# Reading a minibinder interface on a YmaF family protein

The target, a YmaF family protein from Sporomusaceae: MSEEERQPYTEPAHDDIKHNHAFITIADVARDHQHGILGTTGPAIYIRDSHIHRIHVRTTSDPKGGPVHWHVVEETTGPAIELSGEEHTHQFCGKTSVDLGHKHEFNSTTDTAPDQDKSDYYDEKYDQE

The starting binder, 66 residues in three helices: NNDNMRLARMFRRMRRKMSLHSLREMLEMFLDMIEDALEEAPSRPWRRARRLARRLMREVEREMRQ

Predicted structure:
């Protein structure tokens, strides 16, 4: 899964695929260093009354922790957490792959995305704010 | 208002994990990675990531002025 290029998770889908989330966080310290976790989720996967996303990225490389290395983060988010009825976010937590004899834990939330009743969810106006 | 409070909580969690200087360095790296991604293929989630990273950087810079 792997090393060279990381593509966002994409599956042939439920007919409700409409949005992705950005995420930025820092994994917990292990072996006196940490890595950044940054990327975008795969598309929504609708289950029951809610939806989840897949996360599949490599971490940043550690410039201070000895040999240069990275880990893989592969997780499924929790279900949508509604914030105001207009936007929602998702929890994601877990552990990275084991590399060079260690792994890192993470526990964070994604950035928000609009609820699915908006046709212009990914337009430029959000970015310009 | 809720968005600003979420940002503040996110920033404080990051600050518990790293010094202000280290966090600035990591956010600069994130912004470089985001810009590279946007140059290859513009996408709204990457633009949102850029906005988020810029907001976090502003929190770093505000705290550095104190």
């Amino acid at each position: 899964m792997s090393e060279e290029e990381r593509q966002p998770y994409t599956e042939p889908a439920h007919d409700d695929i409409k949005h992705n989330h950005a995420f930025i966080t820092i994994a917990d310290v292990a072996r006196d260093h940490q890595h950044g976790i940054l990327g975008t989720t795969g598309p929504a996967i609708y289950i029951r009354d809610s939806h989840i996303h897949r996360i599949h990225v490599r971490t940043t490389s550690d410039p201070k922790g000895g040999p240069v290395h990275w880990h893989v983060v592969e997780e499924t988010t929790g279900p949508a957490i509604e914030l105001s009825g207009e936007e929602h976010t998702h929890q994601f937590c877990g552990k990275t792959s084991v590399d060079l004899g260690h792994k890192h834990e993470f526990n964070s939330t994604t950035d928000t995305a609009p609820d699915q009743d908006k046709s212009d969810y990914y337009d430029e106006k959000y970015d310009q704010e | 208002n809720n968005d600003n409070m979420r940002l503040a909580r996110m920033f404080r969690r990051m600050r518990r994990k790293m010094s202000l200087h280290s966090l600035r360095e990591m956010l600069e790296m994130f912004l470089d990675m985001i810009e590279d991604a946007l140059e290859e293929a513009p996408s709204r989630p990457w633009r949102r990531a850029r906005r988020l990273a810029r907001r976090l950087m502003r929190e770093v810079e505000r705290e550095m002025r104190q």

The site centres on target strands carrying the nonpolar Ile24, Ile26 and Leu38, with Gly36 among them. Binder Met14, Met18, Met26, Phe30, Met33, Ile34 and Leu52 cover this patch, while arginines on binder helix 3 face an acidic target helix containing Asp123 and Asp127.

All structures and binding changes here are computed, not measured. Each mutant makes replacements in the template, the best binder so far, and is compared with it.

## 1. What does Phe30→Leu do?

Prediction: Computed binding goes down sharply. The phenylalanine touches target Ile24, Gly36, Leu38 and Thr60; leucine keeps only Leu38, and the binder shifts. A broad ring probably fills the space over glycine, which lacks a side chain.

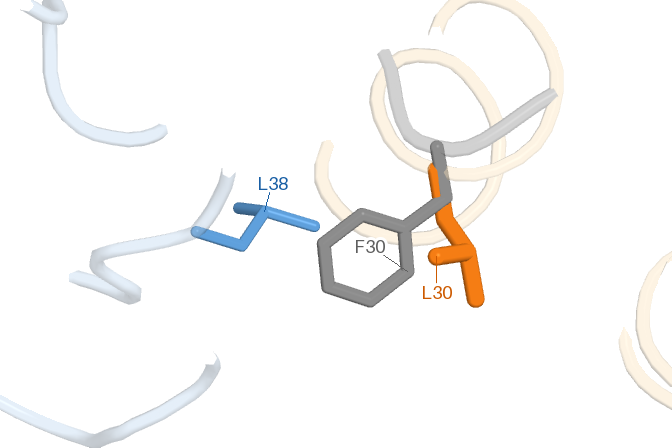
Phe30→Leu by target Leu38, with the old binder overlaid on the new pose (old side chain gray, new orange, target blue). Throughout, dashed lines are the polar contacts of just the one model drawn; only those that persist from model to model count as bonds in the text.

## 2. How does Leu23→Val/Met26→Gln fare?

Prediction: The pair is expected to hurt badly. Binder position 23 has little contact to lose. At 26, glutamine keeps target Ile26 but loses Gly36, and the pose moves. A polar amide may suit this patch poorly, though either replacement could be responsible.

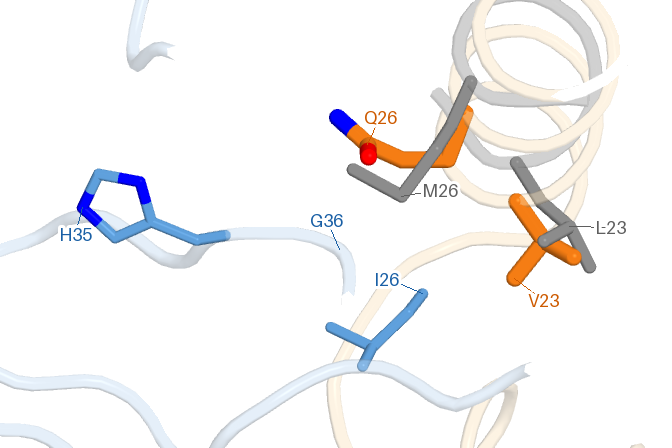
Leu23→Val/Met26→Gln with target Ile26, His35 and Gly36.

## 3. What about Met29→Leu/Phe30→Leu?

Prediction: Computed binding drops steeply. Both original residues touch target Thr60, but the mutant cannot be placed reliably, so its contacts are unknown. Losing the ring, already costly alone, may be explanation enough.

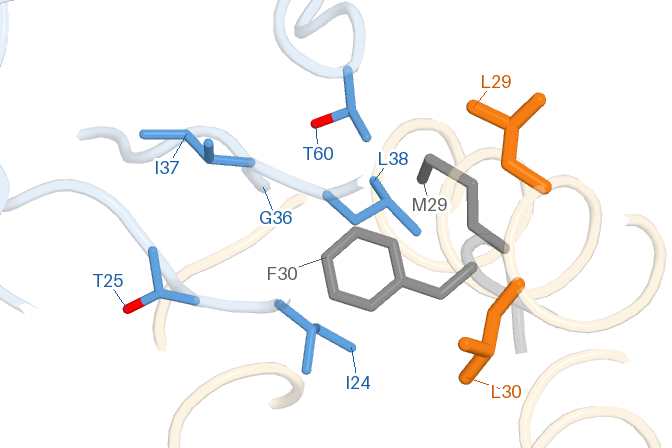
Met29→Leu/Phe30→Leu with target Ile24, Gly36, Leu38 and Thr60.

## 4. What follows from Arg6→Phe/Ser22→Asp?

Prediction: Computed binding goes up, and this becomes the template. Binder position 6 trades target Leu83 for packing against Asp111 and Thr112. Where serine only grazes target Lys64, aspartate forms a salt bridge, a pairing of opposite charges. Either or both could supply the gain.

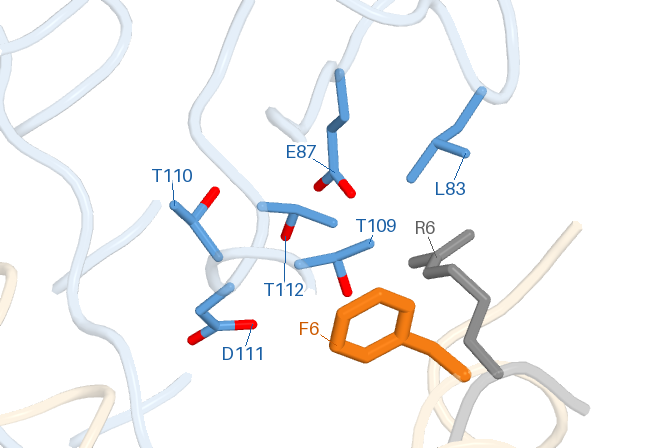
Arg6→Phe with target Leu83, Asp111 and Thr112.

## 5. How does Ile34→Pro/Arg47→Tyr compare?

Prediction: It is expected to hurt greatly. Isoleucine rests on target Leu38 and arginine pairs with Asp123 and Asp127, whereas the mutant has no dependable pose. Proline, lacking a backbone amide hydrogen, may disrupt binder helix 2, and tyrosine removes a charge.

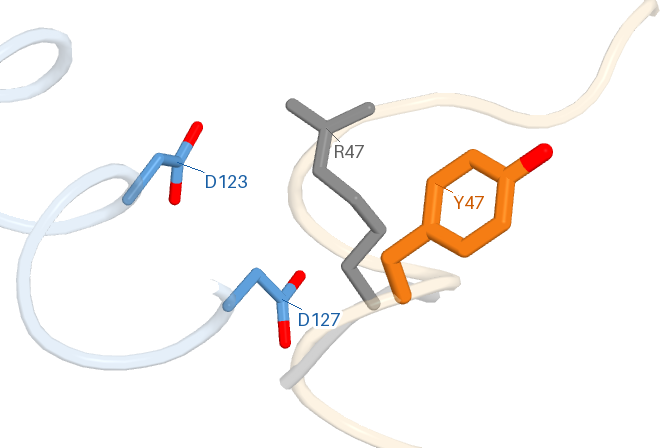
Arg47→Tyr overlaid on the earlier pose, with target Asp123 and Asp127.

## 6. What does Ser43→Thr/Val60→Ala do?

Prediction: The pair is expected to help and is carried forward. Neither position holds a steady target contact before or after, and binder Arg48 loses its packing on target Tyr122. The contacts do not explain the gain.

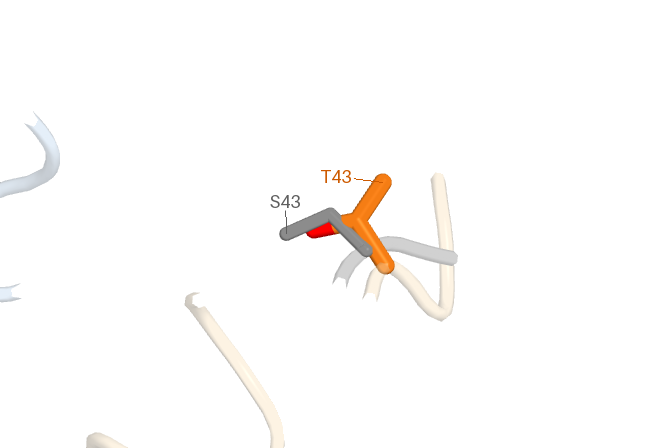
Ser43→Thr, with no target residue near enough to draw.

## 7. What happens with Pro45→Ala?

Prediction: Computed binding rises, so alanine joins the template. It keeps target Asn20 and exchanges Thr40 for His21. Removing proline's rigid ring may let the start of binder helix 3 settle against this target loop.

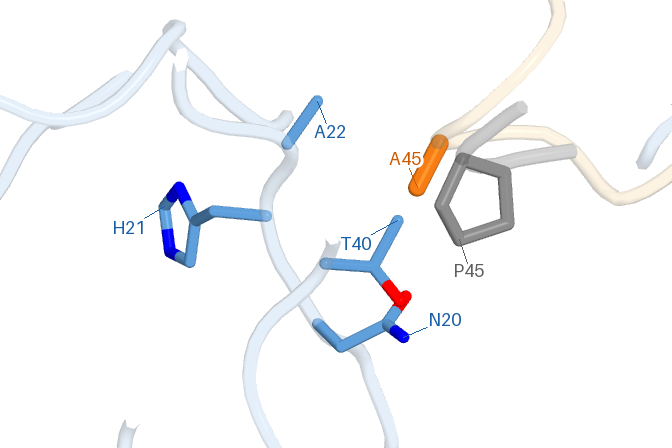
Pro45→Ala with target Asn20, His21 and Thr40.

## 8. How does Ile34→Tyr fare?

Prediction: Computed binding falls a long way. Tyrosine retains target Leu38 and adds a hydrogen bond to the Gly39 backbone, but binder Trp46 loses both those residues. The larger side chain may crowd the tryptophan out.

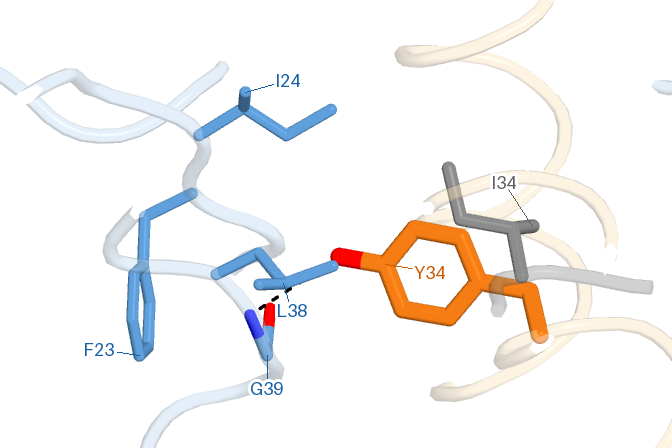
Ile34→Tyr with target Leu38 and Gly39.

## 9. What about Arg44→Met?

Prediction: Computed binding holds about level, and the template stays. Salt bridges to target Asp117 and Asp123 give way to packing on Tyr121, while binder Arg48 gains target Tyr126. These exchanges may roughly cancel.

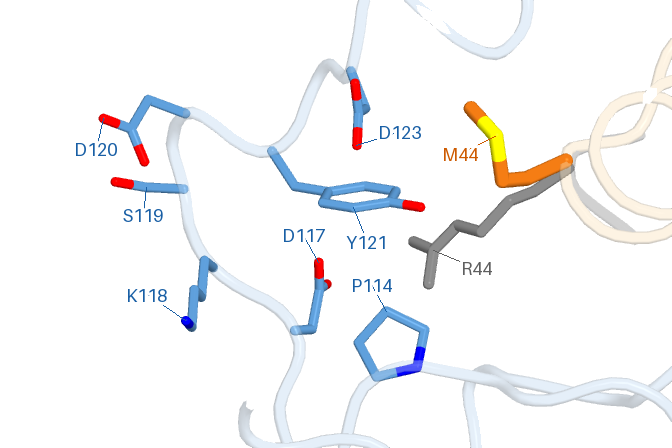
Arg44→Met with target Asp117, Tyr121 and Asp123.

## 10. What follows from Asn2→Leu/Phe30→Trp?

Prediction: This mutant is expected to hurt severely. Binder position 2 still touches target Ser84. Tryptophan adds target Ile26 and Thr60, but binder Met26, Met29 and Met33 lose target Gly36, Thr60 and Leu38, respectively. The bigger ring may displace its neighbours, although it is not tested alone.

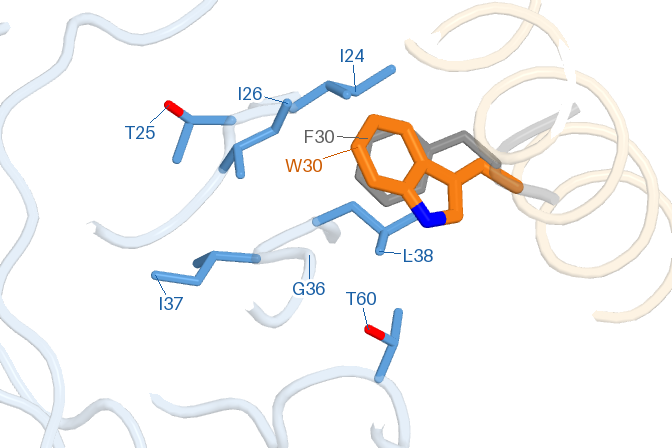
Phe30→Trp with target Ile24, Ile26, Gly36, Leu38 and Thr60.

## 11. How does Leu23→Ile/Phe30→His compare?

Prediction: Computed binding goes far down. Binder position 23 loses a faint contact with target Ile26; histidine keeps target Leu38 but leaves Ile24 and Gly36. The smaller, more polar ring is the likelier cause, suggesting that aromaticity alone is insufficient.

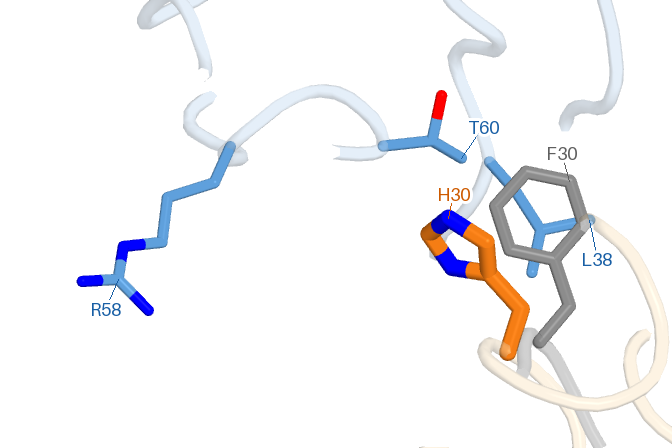
Phe30→His with target Leu38, Arg58 and Thr60, the old binder overlaid on the new pose.

## 12. What does Phe30→Leu/Leu52→Glu do?

Prediction: It is expected to hurt heavily. The binder shifts, with Leu30 touching target Ile24 and Gly39 but leaving Gly36 and Leu38. Binder position 52 loses target Ile24 and Asp111, nonpolar and acidic neighbours unlikely to welcome glutamate. Its share is unclear, since Phe30→Leu is damaging alone.

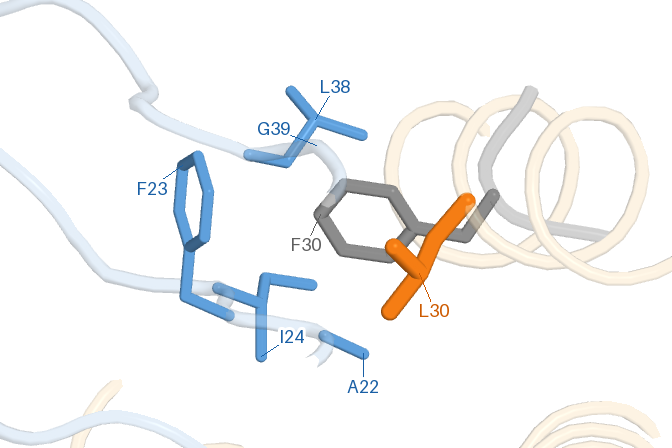
Phe30→Leu with target Ile24, Leu38 and Gly39, the old binder overlaid on the new pose.

## 13. What happens with Met10→Glu/Glu25→Asp?

Prediction: Computed binding drops sharply. Methionine lightly brushes target Ile24, Thr109 and Thr110; glutamate instead hydrogen-bonds to Ser108 and Thr109. Binder position 25 has no lasting contact either way. Placing a charge beside the nonpolar patch may cost more than those bonds repay.

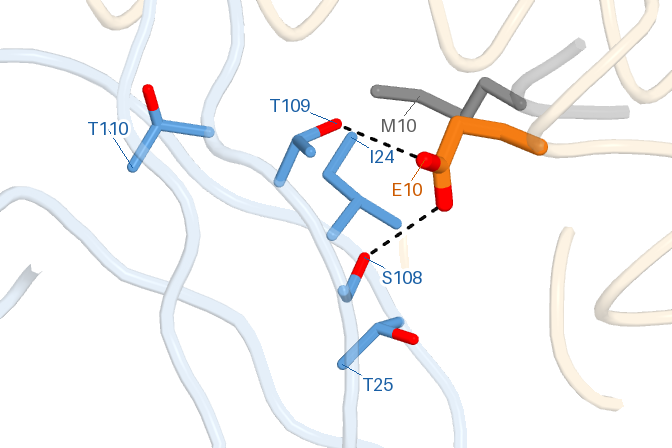
Met10→Glu with target Ile24, Ser108 and Thr109.

## 14. How does Arg50→Glu fare?

Prediction: Computed binding is essentially unchanged, and the replacement is not kept. Neither side chain steadily touches the target. Binder Arg44 and Arg47 lose salt bridges to target Asp123 and Asp120, respectively, suggesting that those pairings are dispensable.

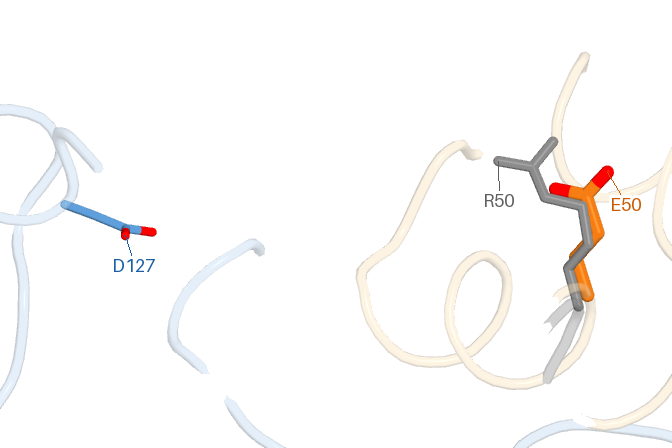
Arg50→Glu with target Asp127.

## 15. What about Arg47→Phe?

Prediction: It is expected neither to help nor to hurt, so the template stands. A salt bridge to target Asp120 becomes a glancing contact with Tyr126. Binder Arg44 gains hydrogen bonds to the target backbone at Ser119 and Asp120, perhaps compensating.

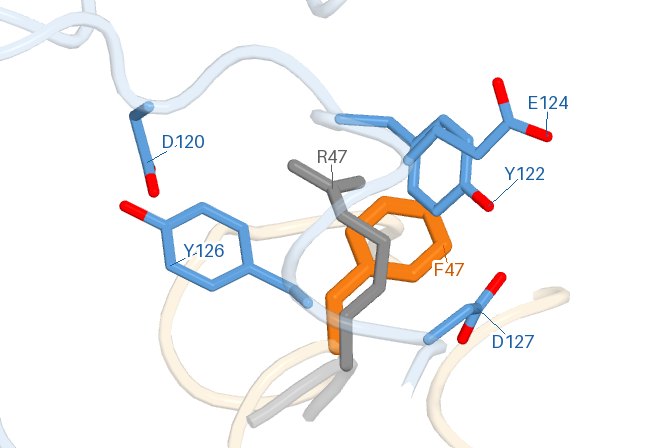
Arg47→Phe with target Asp120 and Tyr126.

## 16. What does Arg48→Tyr do?

Prediction: Computed binding goes down. Arginine forms salt bridges with target Glu87 and Asp123 and hydrogen-bonds to Thr112. Tyrosine hydrogen-bonds to target Asp123 and leans on Tyr126, but a neutral ring apparently cannot replace that charged network.

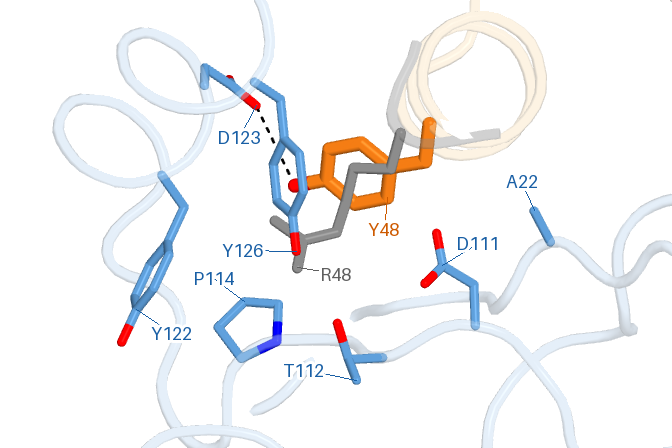
Arg48→Tyr with target Thr112, Asp123 and Tyr126.

## 17. How does Arg51→Ala/Leu52→Ile compare?

Prediction: Computed binding stays about the same, and neither replacement is adopted. Alanine still touches target Tyr126, and isoleucine still meets Ile24 and Asp111. Preserved packing probably explains the tolerance.

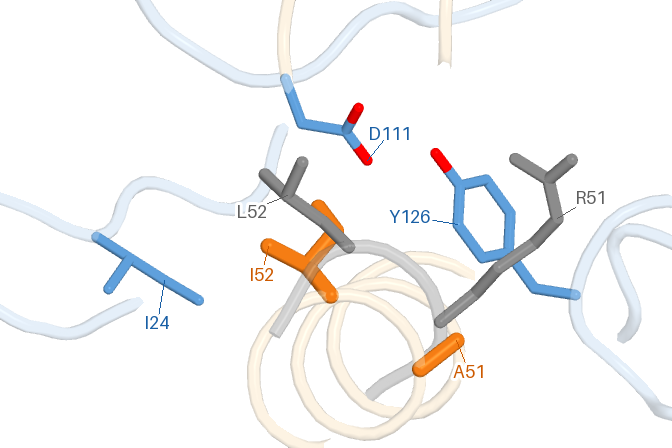
Arg51→Ala/Leu52→Ile with target Ile24, Asp111 and Tyr126.

## 18. What follows from Met18→Asp?

Prediction: The replacement is expected to hurt badly. Methionine reaches from a binder loop to target Ile26 and Gln34; aspartate holds neither. Binder Phe6 also leaves target Thr89, Asp111 and Thr112. A short, charged side chain seems unable to anchor this edge of the patch.

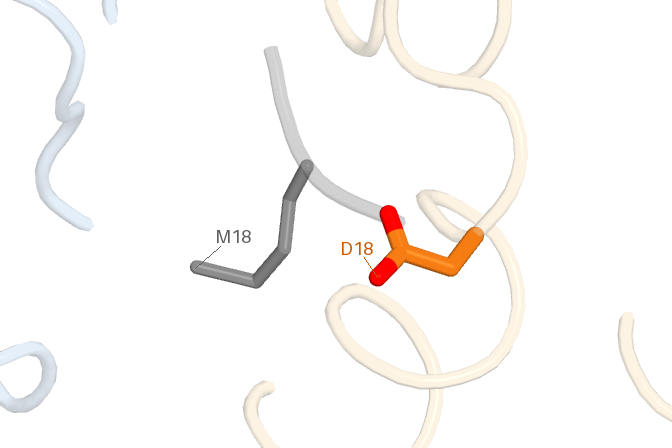
Met18→Asp, the old binder overlaid on the new pose, with no target residue near enough to draw.

## 19. What happens with Leu52→Ala/Arg55→Leu?

Prediction: Computed binding hardly moves, and the template remains. Alanine only skims target Ile24 and Asp111, while binder position 55 has no steady contact before or after. Leucine's bulk at 52 therefore appears optional.

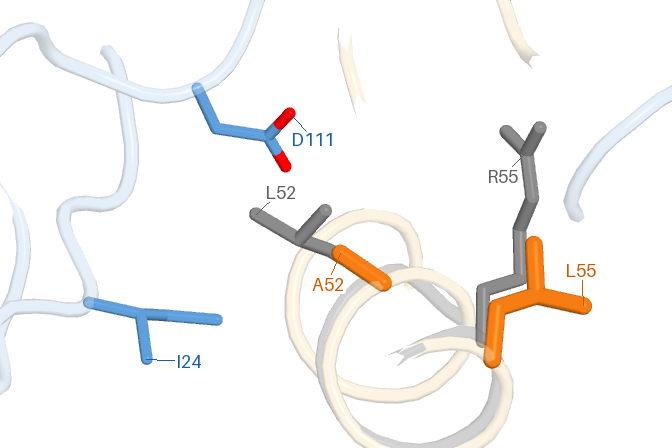
Leu52→Ala/Arg55→Leu with target Ile24 and Asp111.

## What this target wants

The best design carries Arg6→Phe/Ser22→Asp/Ser43→Thr/Pro45→Ala/Val60→Ala. Its predicted binding is far better than the starting binder's, and its interface is modelled with confidence.

Its sequence: NNDNMFLARMFRRMRRKMSLHDLREMLEMFLDMIEDALEEAPTRAWRRARRLARRLMREAEREMRQ

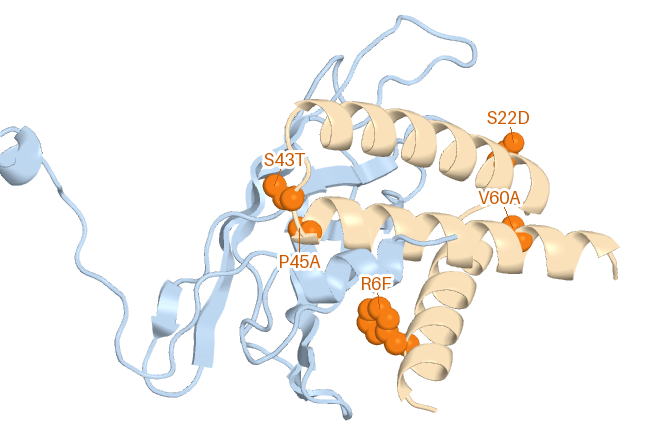
The final complex, target pale blue and binder pale orange, with side chains changed from the start as orange spheres.

The predictions favor a closely fitted nonpolar cover over target Ile24, Ile26, Gly36 and Leu38. On the binder, that means phenylalanine at 30, isoleucine at 34 and methionine at 18, probably with methionines at 10 and 26 too. Around this core they favor binder Arg48 between target Glu87 and Asp123, a small alanine at 45, and binder Phe6 and Asp22 together, facing target Thr112 and Lys64, respectively. Binder Thr43 and Ala60 are favored as a pair, for unclear reasons.

Binder positions 44, 47, 50, 51, 52 and 55 accept some replacements with little predicted effect. The predictions argue against resizing the side chain at 30, enlarging it at 34, putting proline in helix 2, or bringing charged and polar groups onto the nonpolar patch, even when they add hydrogen bonds.